# A nanobody on the helices of a Spo0A domain

The surface this nanobody covers is mostly helical, with leucines and alanines in the middle and charged side chains, largely acidic, around them. It belongs to a sporulation initiation factor Spo0A C-terminal domain-containing protein from an uncultured Intestinimonas species.

Target sequence: MPMKMSHIEDELRAIGVTPRYRGYAQAALAIELVLEDNTRLCGIMKEVYWEVADLCGCSRYAVERNLRTISHRAWRAAPERLREIAGYPMSASPTASELIAILALYIRRQDAVLSPAAPAAPG

Starting nanobody: QVQLQESGGGLVQAGGSLRLSCAASGNISRILYMGWYRQAPGKEREFVAGILDYATEYADSVKGRFTISRDNAKNTVYLQMNSLKPEDTAVYYCAAYESRRSKRYWGQGTQVTVSS

Modelled complex:
């Protein structure tokens, strides 16, 4: 479906994360990688951050640091939206890996809702 | 299959400017990220700039001097290089990242030579 990147951008914007922040492209790439293969979450430094770092010419530690900053900004800007899309209670800013997982899994759920065979309303 | 064709390289004096172009063709609907890399003689290929939709990333060594931009109507990414230095001399490669395959496509490269 050609709308996948617009979903990522829409959800980032909804939590106050815009292209002017350092690491925006890194966040979008990280989310895309997890959307392609959720098992990358099992070793996120190696399976996600290293590939993003290679694409963007920085270290994997810089990627993690930039995503932590983005997570903090999102928490300050839109904590209720983050709780809503996460689907569980949160009292503090998510970690970098939690943020990526929250967004990727939410977008996957949205794609499933938009694409399923609709249940019959009367039956 | 994605094909990338760079153009715009050449010889320029220090302090000058060049604009590189990278035209993408083929099955481009799944290209997520495009960027420029460069390789100087005897050195490893290094990241220069990248663009995802309208978000940009730059290597520290070019920040403030180079600008990456995109023309979606032409499926073309540009690298405007200002205040060029002899250290910028390299073969510049365009790359495109296809999200579904986790695969990067490369162009053939265009030479940029900055004379002092």
């Amino acid at each position: 479906m050609p709308m996948k990147m617009s979903h990522i951008e829409d959800e980032l914007r909804a939590i106050g994360v815009t292209p002017r922040y350092r690491g925006y492209a890194q966040a979008a790439l990280a989310i895309e990688l997890v959307l392609e293969d959720n098992t990358r979450l099992c070793g996120i430094m190696k399976e996600v951050y290293w590939e993003v770092a290679d694409l963007c010419g920085c270290s994997r530690y810089a990627v993690e640091r930039n995503l932590r900053t983005i997570s903090h900004r999102a928490w300050r800007a839109a904590p209720e939206r983050l709780r809503e899309i996460a689907g569980y209670p949160m009292s503090a800013s998510p970690t970098a890996s939690e943020l990526i997982a929250i967004l990727a899994l939410y977008i996957r759920r949205q794609d499933a809702v938009l694409s399923p065979a609709a249940p019959a309303a009367p039956g | 299959q994605v094909q990338l064709q760079e153009s715009g390289g050449g010889l320029v004096q220090a302090g000058g400017s060049l604009r590189l172009s990278c035209a993408a063709s083929g099955n481009i609907s799944r290209i997520l990220y495009m960027g420029w890399y460069r390789q100087a003689p005897g050195k490893e290929r290094e990241f220069v700039a990248g663009i995802l939709d309208y978000a940009t990333e730059y290597a520290d060594s070019v920040k403030g001097r180079f600008t990456i931009s995109r023309d979606n109507a032409k499926n073309t990414v540009y690298l405007q290089m200002n205040s060029l230095k002899p250290e910028d001399t390299a073969v510049y490669y365009c790359a495109a990242y296809e999200s579904r395959r986790s695969k990067r496509y490369w162009g053939q490269g265009t030479q940029v030579t900055v004379s002092s």

All structures and outcomes here come from computation, with nothing measured in the laboratory. Numbering runs sequentially along each chain instead of following an antibody scheme. Each round makes replacements in the binder and compares the variant with the running best, initially the starting nanobody.

## CDR2 and the neighboring loops

Round 1. Binder Asp53 sits in CDR2, close to the target's similarly charged Glu9. What comes of changing aspartate 53 to glycine?

Result: The replacement is predicted to improve binding and enters the running best. Gly53 hardly meets Glu9, so the benefit probably comes from removing repulsion.

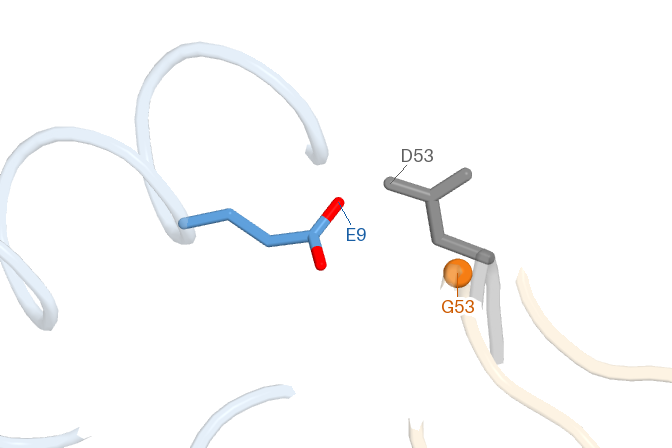
Aspartate 53 to glycine near Glu9, with the old side chain gray, the new one orange and target residues blue. Each close-up shows one of several predicted models, with close polar atoms joined by dashes; some don't hold up in repeat predictions, and the text doesn't count them.

Round 2. What about tyrosine 33 to serine, tyrosine 54 to phenylalanine, glutamate 57 to glutamine and serine 102 to aspartate? Tyr33 in CDR1 lies against target Leu29, Leu55 and Cys56 and hydrogen-bonds to Leu55's backbone. In CDR2, Tyr54 touches target Pro19 and Glu57 target Ala25, while Ser102 in CDR3 hydrogen-bonds to target Glu36 and Arg40.

Result: The set is expected to hurt badly, and no reliable pose emerges. Losing Tyr33's ring or bringing aspartate near Glu36 could be responsible.

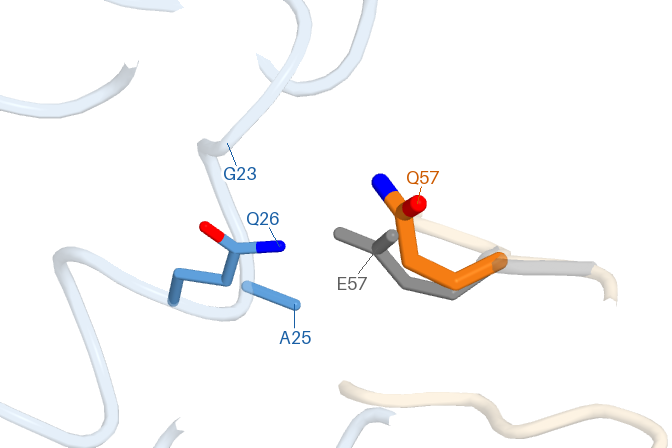
Glutamate 57 to glutamine, laid onto the earlier pose by target Gly23, Ala25 and Gln26.

Round 3. Binder Ala55 rests on target Pro19 and Tyr24, and Ser99 in CDR3 touches and hydrogen-bonds to target Glu32. How do alanine 55 to leucine and serine 99 to methionine fare?

Result: Predicted binding is greatly impaired, with the binder's placement uncertain. Both side chains grow, but no contacts are available to explain the loss.

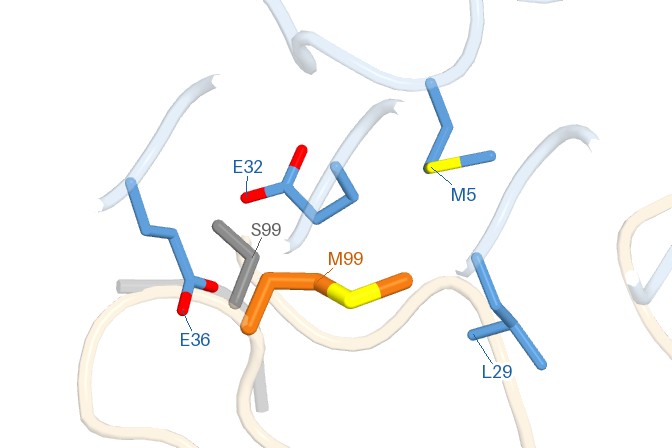
Serine 99 to methionine, laid onto the earlier pose by target Leu29, Glu32 and Glu36.

## CDR3 and the charged rim

Round 4. Binder Tyr54 touches target Pro19, and the backbone of Arg100 hydrogen-bonds to target Glu36. What follows from tyrosine 54 to phenylalanine with arginine 100 to glycine?

Result: The pair is expected to hurt. Phe54 keeps the Pro19 contact, but Gly100 only grazes Glu32 and Glu36, and binder Ser99 stops packing against Glu32. Glycine may loosen CDR3, though it is not tested alone.

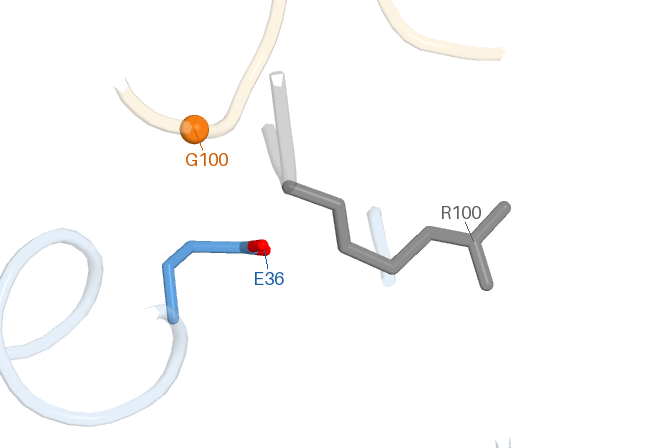
Arginine 100 to glycine beside target Glu36.

Round 5. Binder Ser99 and Arg100 hydrogen-bond to target Glu32 and Glu36, respectively. What if we change serine 99 to arginine and arginine 100 to tyrosine?

Result: A large impairment is predicted, without a dependable pose. Arginine could complement the acids, but perhaps the loop cannot fit these bulky neighbors.

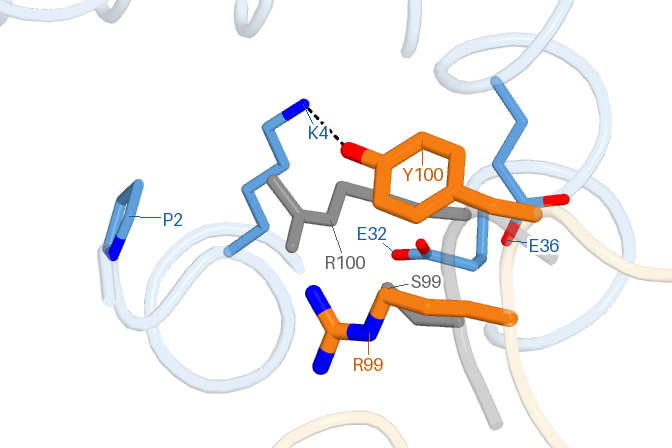
Serine 99 to arginine and arginine 100 to tyrosine near target Lys4, Glu32 and Glu36.

Round 6. Binder Ser102 hydrogen-bonds to target Glu36 and Arg40. What does serine 102 to arginine do?

Result: It is predicted to impair binding. Arg102 forms salt bridges with target Asp37 and Glu47 but lies against the positive Arg40. The pose shifts, and despite new polar contacts elsewhere, binder Tyr97 leaves target Leu29 and Ser99 loses its packing on Glu32. In this setting, the costs apparently outweigh the bridges.

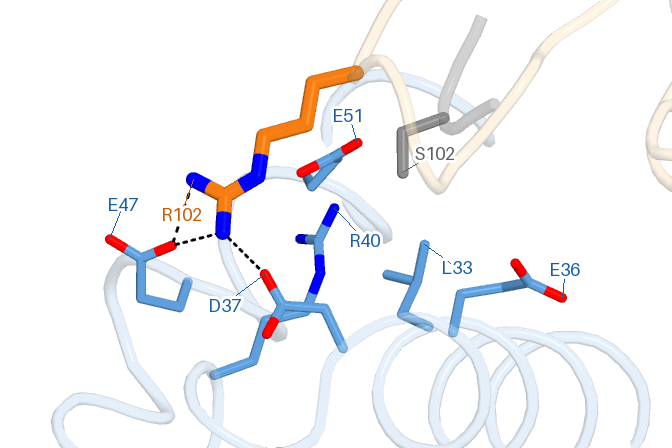
Serine 102 to arginine among target Asp37, Arg40 and Glu47.

## The tyrosines over the leucine patch

Round 7. What happens with leucine 32 to glycine, tyrosine 33 to phenylalanine, tyrosine 97 to arginine and arginine 100 to serine? Leu32 in CDR1 touches target Met5 and Glu32. Both tyrosines cover target Leu29 and Leu55, and Arg100's backbone bonds to target Glu36.

Result: These replacements are expected to hurt severely, and the binder finds no convincing position. Removing nonpolar bulk while putting a charge over leucines is a plausible cause.

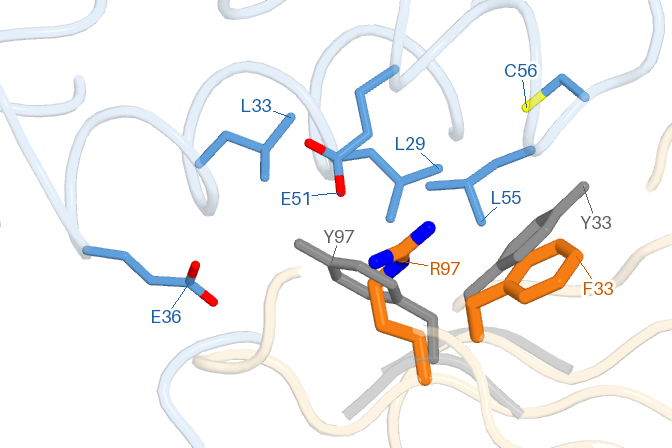
Tyrosine 97 to arginine and tyrosine 33 to phenylalanine, laid onto the earlier pose by target Leu29 and Leu55.

Round 8. How about tyrosine 33 to phenylalanine, tyrosine 54 to phenylalanine, glutamate 57 to valine and arginine 100 to tyrosine? Tyr33 covers the leucine patch and bonds to target Leu55's backbone; the others meet target Pro19, Ala25 and Glu36, respectively.

Result: Predicted binding is heavily impaired. Phe33 keeps only its packing on Leu55, and binder Tyr97 leaves target Leu29. Phe54 moves to target Glu9, Val57 stays on Ala25, and Tyr100 merely brushes Glu36. Phenylalanine lacks tyrosine's hydrogen-bonding hydroxyl, a likely but unisolated contributor at position 33.

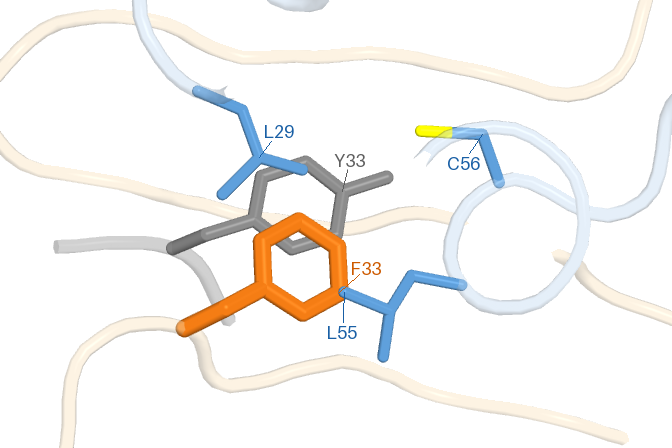
Tyrosine 33 to phenylalanine against target Leu29, Leu55 and Cys56.

## Along the helix bearing target Leu29 and Glu32

Round 9. Binder Ser99 touches and hydrogen-bonds to target Glu32. How does serine 99 to methionine fare alone?

Result: It is expected to hurt a great deal. Met99 reaches target Leu29, Glu32 and Leu33, and its backbone bonds to Arg40. However, the pose shifts, pulling binder Tyr97 off Leu29 and Arg104 off target Leu55. Giving up serine's bond to Glu32 may be costly here.

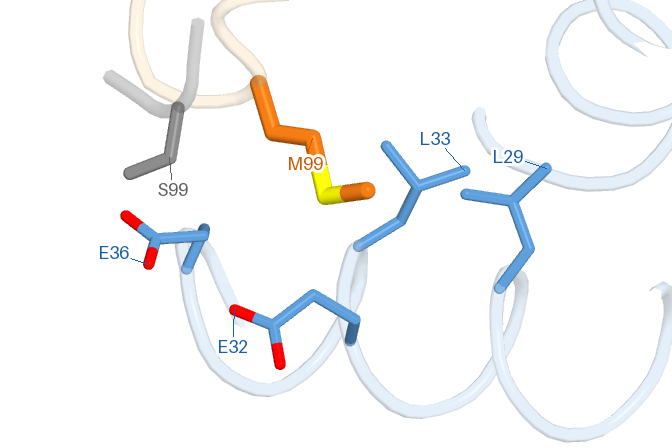
Serine 99 to methionine by target Leu29, Glu32 and Leu33, with the old binder laid onto the new pose.

Round 10. Binder Leu52 in CDR2 nestles among target Met5, Ala25, Ala28 and Leu29. What about leucine 52 to phenylalanine?

Result: The prediction is a major impairment of binding. Phe52 retains only Ala25 and Leu29, and a shift in pose takes binder Tyr33 and Tyr97 off Leu29. The flat ring probably suits this hollow less well than leucine.

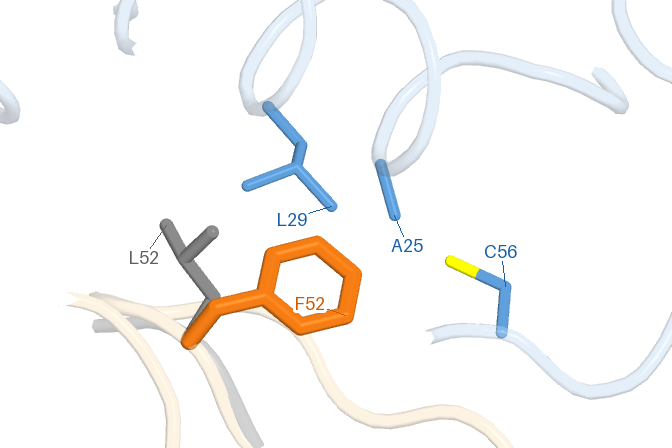
Leucine 52 to phenylalanine by target Ala25, Leu29 and Cys56, with the old binder laid onto the new pose.

Round 11. With Leu52 in that hollow and Arg100's backbone bonded to target Glu36, what do leucine 52 to isoleucine and arginine 100 to tyrosine do?

Result: Together they are expected to hurt substantially. Ile52 keeps leucine's partners, but Tyr100 scarcely reaches Glu36 and binder Tyr97 loses target Leu29. The lost backbone bond may matter, although isoleucine's different branching cannot be ruled out.

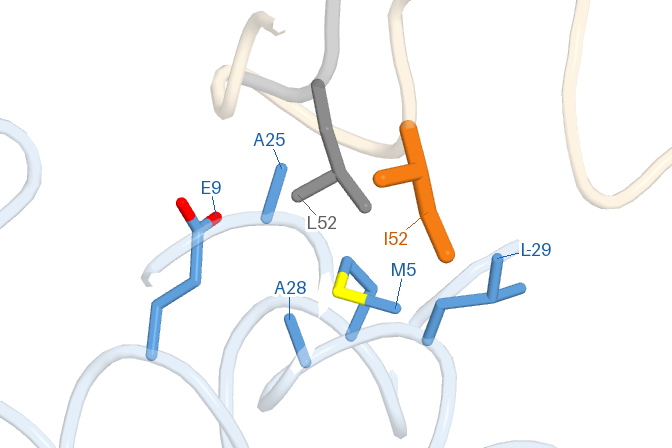
Leucine 52 to isoleucine among target Met5, Ala25, Ala28 and Leu29.

Round 12. What comes of leucine 32 to asparagine, methionine 34 to isoleucine, tyrosine 54 to threonine and serine 99 to methionine? Leu32 touches target Met5 and Glu32, and Met34 has no lasting target contact. Tyr54 rests on target Pro19, and Ser99 bonds to Glu32.

Result: The combination is predicted to improve binding greatly and becomes the running best. In a shifted pose, Asn32 hydrogen-bonds to target Glu32 and Glu36, and Thr54 to Glu9, while Ile34 still has no steady partner. Met99 lies along target Glu32, Leu33 and Glu36, its backbone bonded to Arg40. Binder Asp60 gains a salt bridge with target Arg22.

Met99 is expected to hurt alone, so context matters: perhaps Asn32 takes over serine's bond to Glu32. Binder Tyr97 and Arg104 lose the same packing as in round 9, so those losses are evidently tolerable.

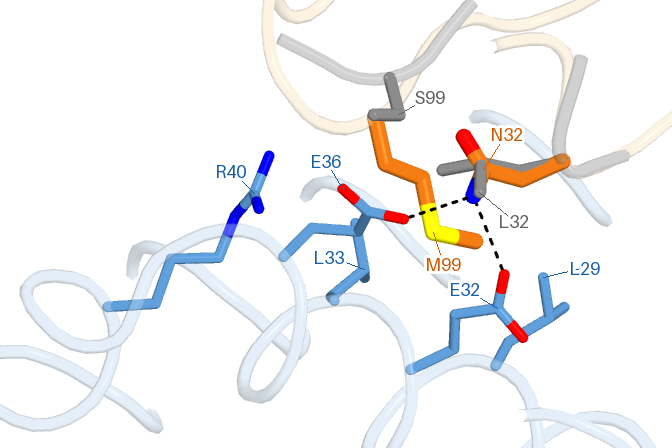
Serine 99 to methionine and leucine 32 to asparagine by target Glu32, Leu33 and Glu36, with the old binder laid onto the new pose.

Round 13. How do tyrosine 33 to methionine, leucine 52 to tryptophan, threonine 54 to valine and tyrosine 97 to arginine fare? Tyr33 and Leu52 flank target Leu29, both tyrosines touch target Leu55, and Thr54 and Tyr97 hydrogen-bond to target Glu9 and Glu51, respectively.

Result: Binding is predicted to be sharply impaired. Met33 loses Leu29 and the bond to Leu55's backbone, while Val54 only packs against Glu9. Trp52 bonds to target Ala25's backbone but leaves Met5 and Ala28. Arg97 forms salt bridges with target Glu36 and Glu51, yet nears the positive Arg40, and binder Met99 loses much of its hold. The new bonds probably cannot repay the disrupted packing.

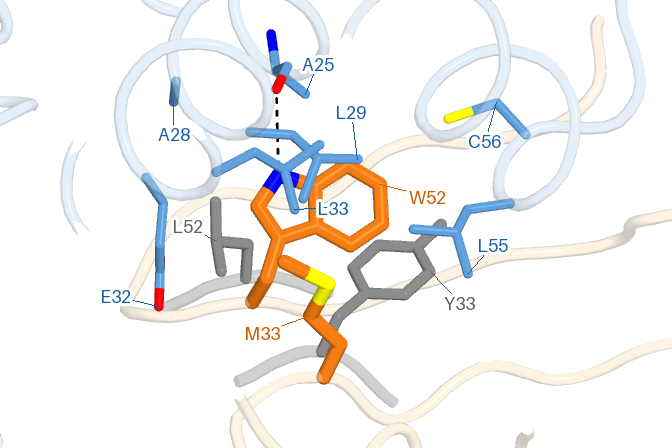
Leucine 52 to tryptophan and tyrosine 33 to methionine around target Ala25, Leu29 and Leu55.

Round 14. Binder Leu52 now contacts target Met5, Ala28, Leu29 and Glu32. What does leucine 52 to phenylalanine do in this setting?

Result: It is expected to hurt, though less than before. Phe52 keeps all those partners and binder Thr54 adds contact with target Glu9, so the contacts do not explain the decline.

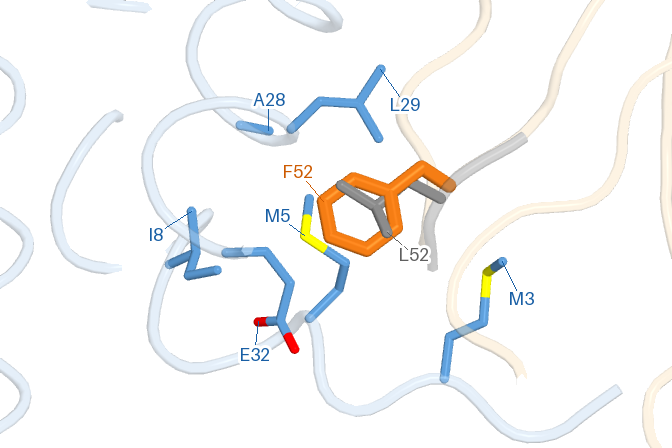
Leucine 52 to phenylalanine among target Met5, Ala28, Leu29 and Glu32.

## The edges of the footprint

Round 15. What about glycine 53 to alanine, tyrosine 97 to tryptophan, arginine 100 to leucine and serine 102 to arginine? Gly53 skims target Met5, Tyr97 hydrogen-bonds to target Glu51, Arg100 forms a salt bridge with target Glu36, and Ser102 bonds to target Arg40 and Glu51.

Result: The set is expected to hurt considerably. Trp97 packs on target Glu51 and Leu55 without the hydrogen bond, Ala53 and Leu100 make little contact, and Arg102 pairs with Glu51 beside Arg40. Binder Asn32 and Tyr33 lose their bonds to Glu36 and Leu55's backbone, suggesting that added packing is a poor trade for these polar links.

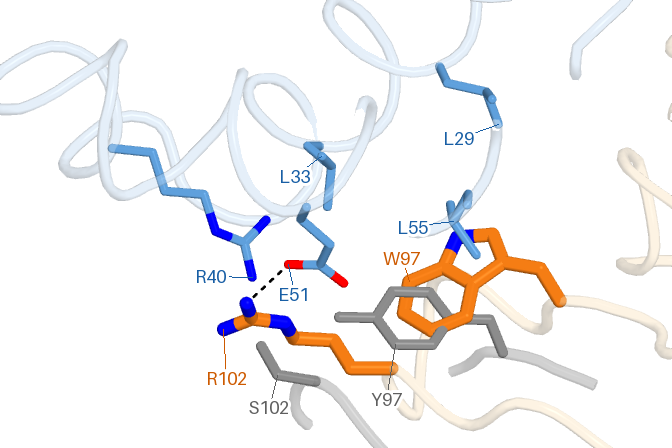
Tyrosine 97 to tryptophan and serine 102 to arginine near target Arg40, Glu51 and Leu55.

Round 16. Binder Thr56 in CDR2 just brushes target Ala25, and Ser102 bonds to target Arg40 and Glu51. What follows from threonine 56 to isoleucine with serine 102 to arginine?

Result: The pair is predicted to improve binding, and both replacements join the running best. Ile56 remains at the fringe, while Arg102 lies against Arg40 and forms a salt bridge with target Glu47. Unlike in round 6, the other contacts hold, which may let the bridge pay off despite the nearby positive charge. Ile56 could also contribute.

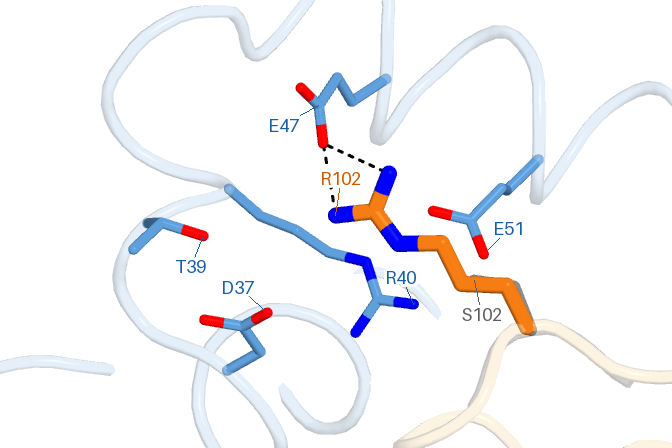
Serine 102 to arginine beside target Arg40, Glu47 and Glu51.

Round 17. What happens with asparagine 32 to tyrosine, alanine 55 to tryptophan, arginine 100 to aspartate and arginine 104 to tryptophan? Asn32 bonds to target Glu32 and Glu36, and Ala55 sits against target Tyr24 and Ala25. Arg100 grazes Glu36, while Arg104 in CDR3 forms a salt bridge with target Asp54.

Result: A steep impairment of binding is predicted, and no trustworthy pose appears. Crowding at position 55 and the loss of positive charge facing an acidic surface are both plausible causes.

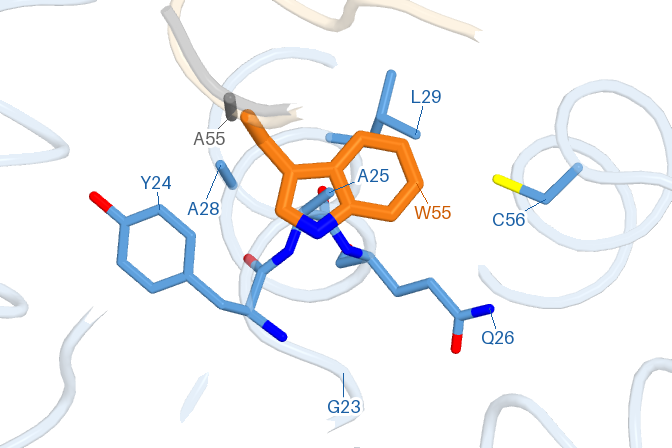
Alanine 55 to tryptophan, laid onto the earlier pose by target Tyr24 and Ala25.

Round 18. How about asparagine 32 to tyrosine, glutamate 57 to isoleucine, tyrosine 97 to methionine and arginine 102 to histidine? The old residues make polar links to the target: Asn32 to Glu32 and Glu36, Glu57 to Gln26, Tyr97 to Glu51, and Arg102 to Glu47.

Result: This is expected to hurt badly. The pose shifts and all those links vanish, probably at more cost than the new contacts repay. Tyr32 lies on target Met5, Leu29 and Glu32, Ile57 on Ala25 and Cys56, and Met97 on Leu55. His102 touches target Glu51 and bonds through its backbone to Glu36.

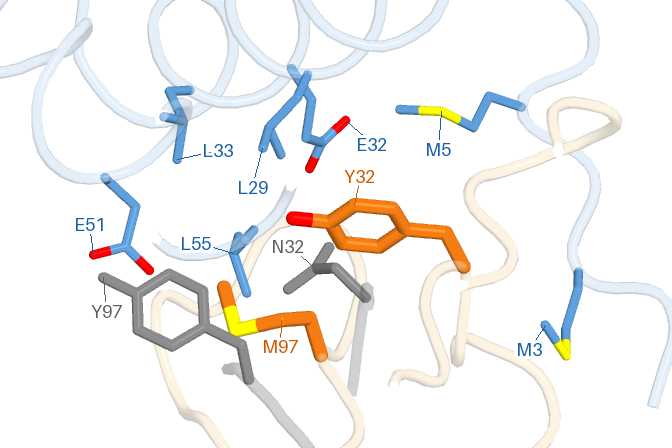
Asparagine 32 to tyrosine and tyrosine 97 to methionine near target Leu29, Glu32, Glu51 and Leu55.

## What this target wants

The best design overall comes from round 16, carrying Asn32, Ile34, Gly53, Thr54, Ile56, Met99 and Arg102. Its interface is modelled with confidence, and it is predicted to bind far better than the starting nanobody.

Final sequence: QVQLQESGGGLVQAGGSLRLSCAASGNISRINYIGWYRQAPGKEREFVAGILGTAIEYADSVKGRFTISRDNAKNTVYLQMNSLKPEDTAVYYCAAYEMRRRKRYWGQGTQVTVSS

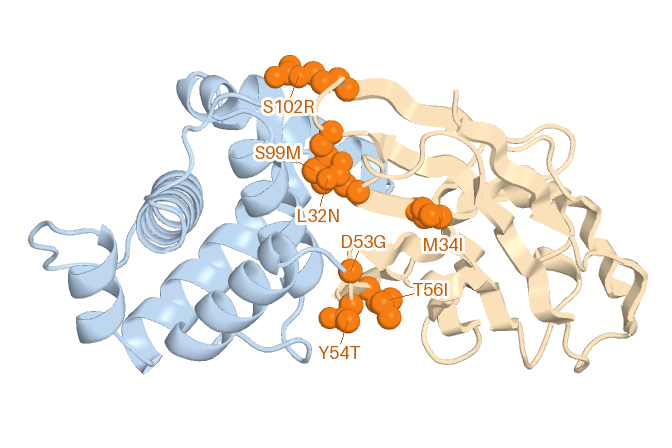
The whole final complex, with the target pale blue, the binder pale orange and side chains that differ from the start as orange spheres.

The predictions favor a closely fitted nonpolar center. Binder Tyr33, Leu52, Tyr97 and framework Phe47 together cover target Leu29 and Leu55, with Tyr33 and framework Tyr37 bonding to Leu55's backbone. Leucine is preferred over phenylalanine at binder position 52, and a small Ala55 fits against target Tyr24 and Ala25.

Around that center, they favor hydrogen-bond donors and positive charges facing the target's acids: binder Asn32 at Glu32 and Glu36, Thr54 at Glu9, Tyr97 at Glu51, Arg102 at Glu47 and Arg104 at Asp54. Met99 and Arg102 are favored only in combination with other replacements, each being predicted to impair binding when introduced alone.

The predictions argue against aspartate at binder position 53, beside target Glu9, and against an aromatic ring at position 52. Evidence from grouped replacements also discourages disturbing Tyr33 and Tyr97 or trading the rim's polar links for nonpolar bulk.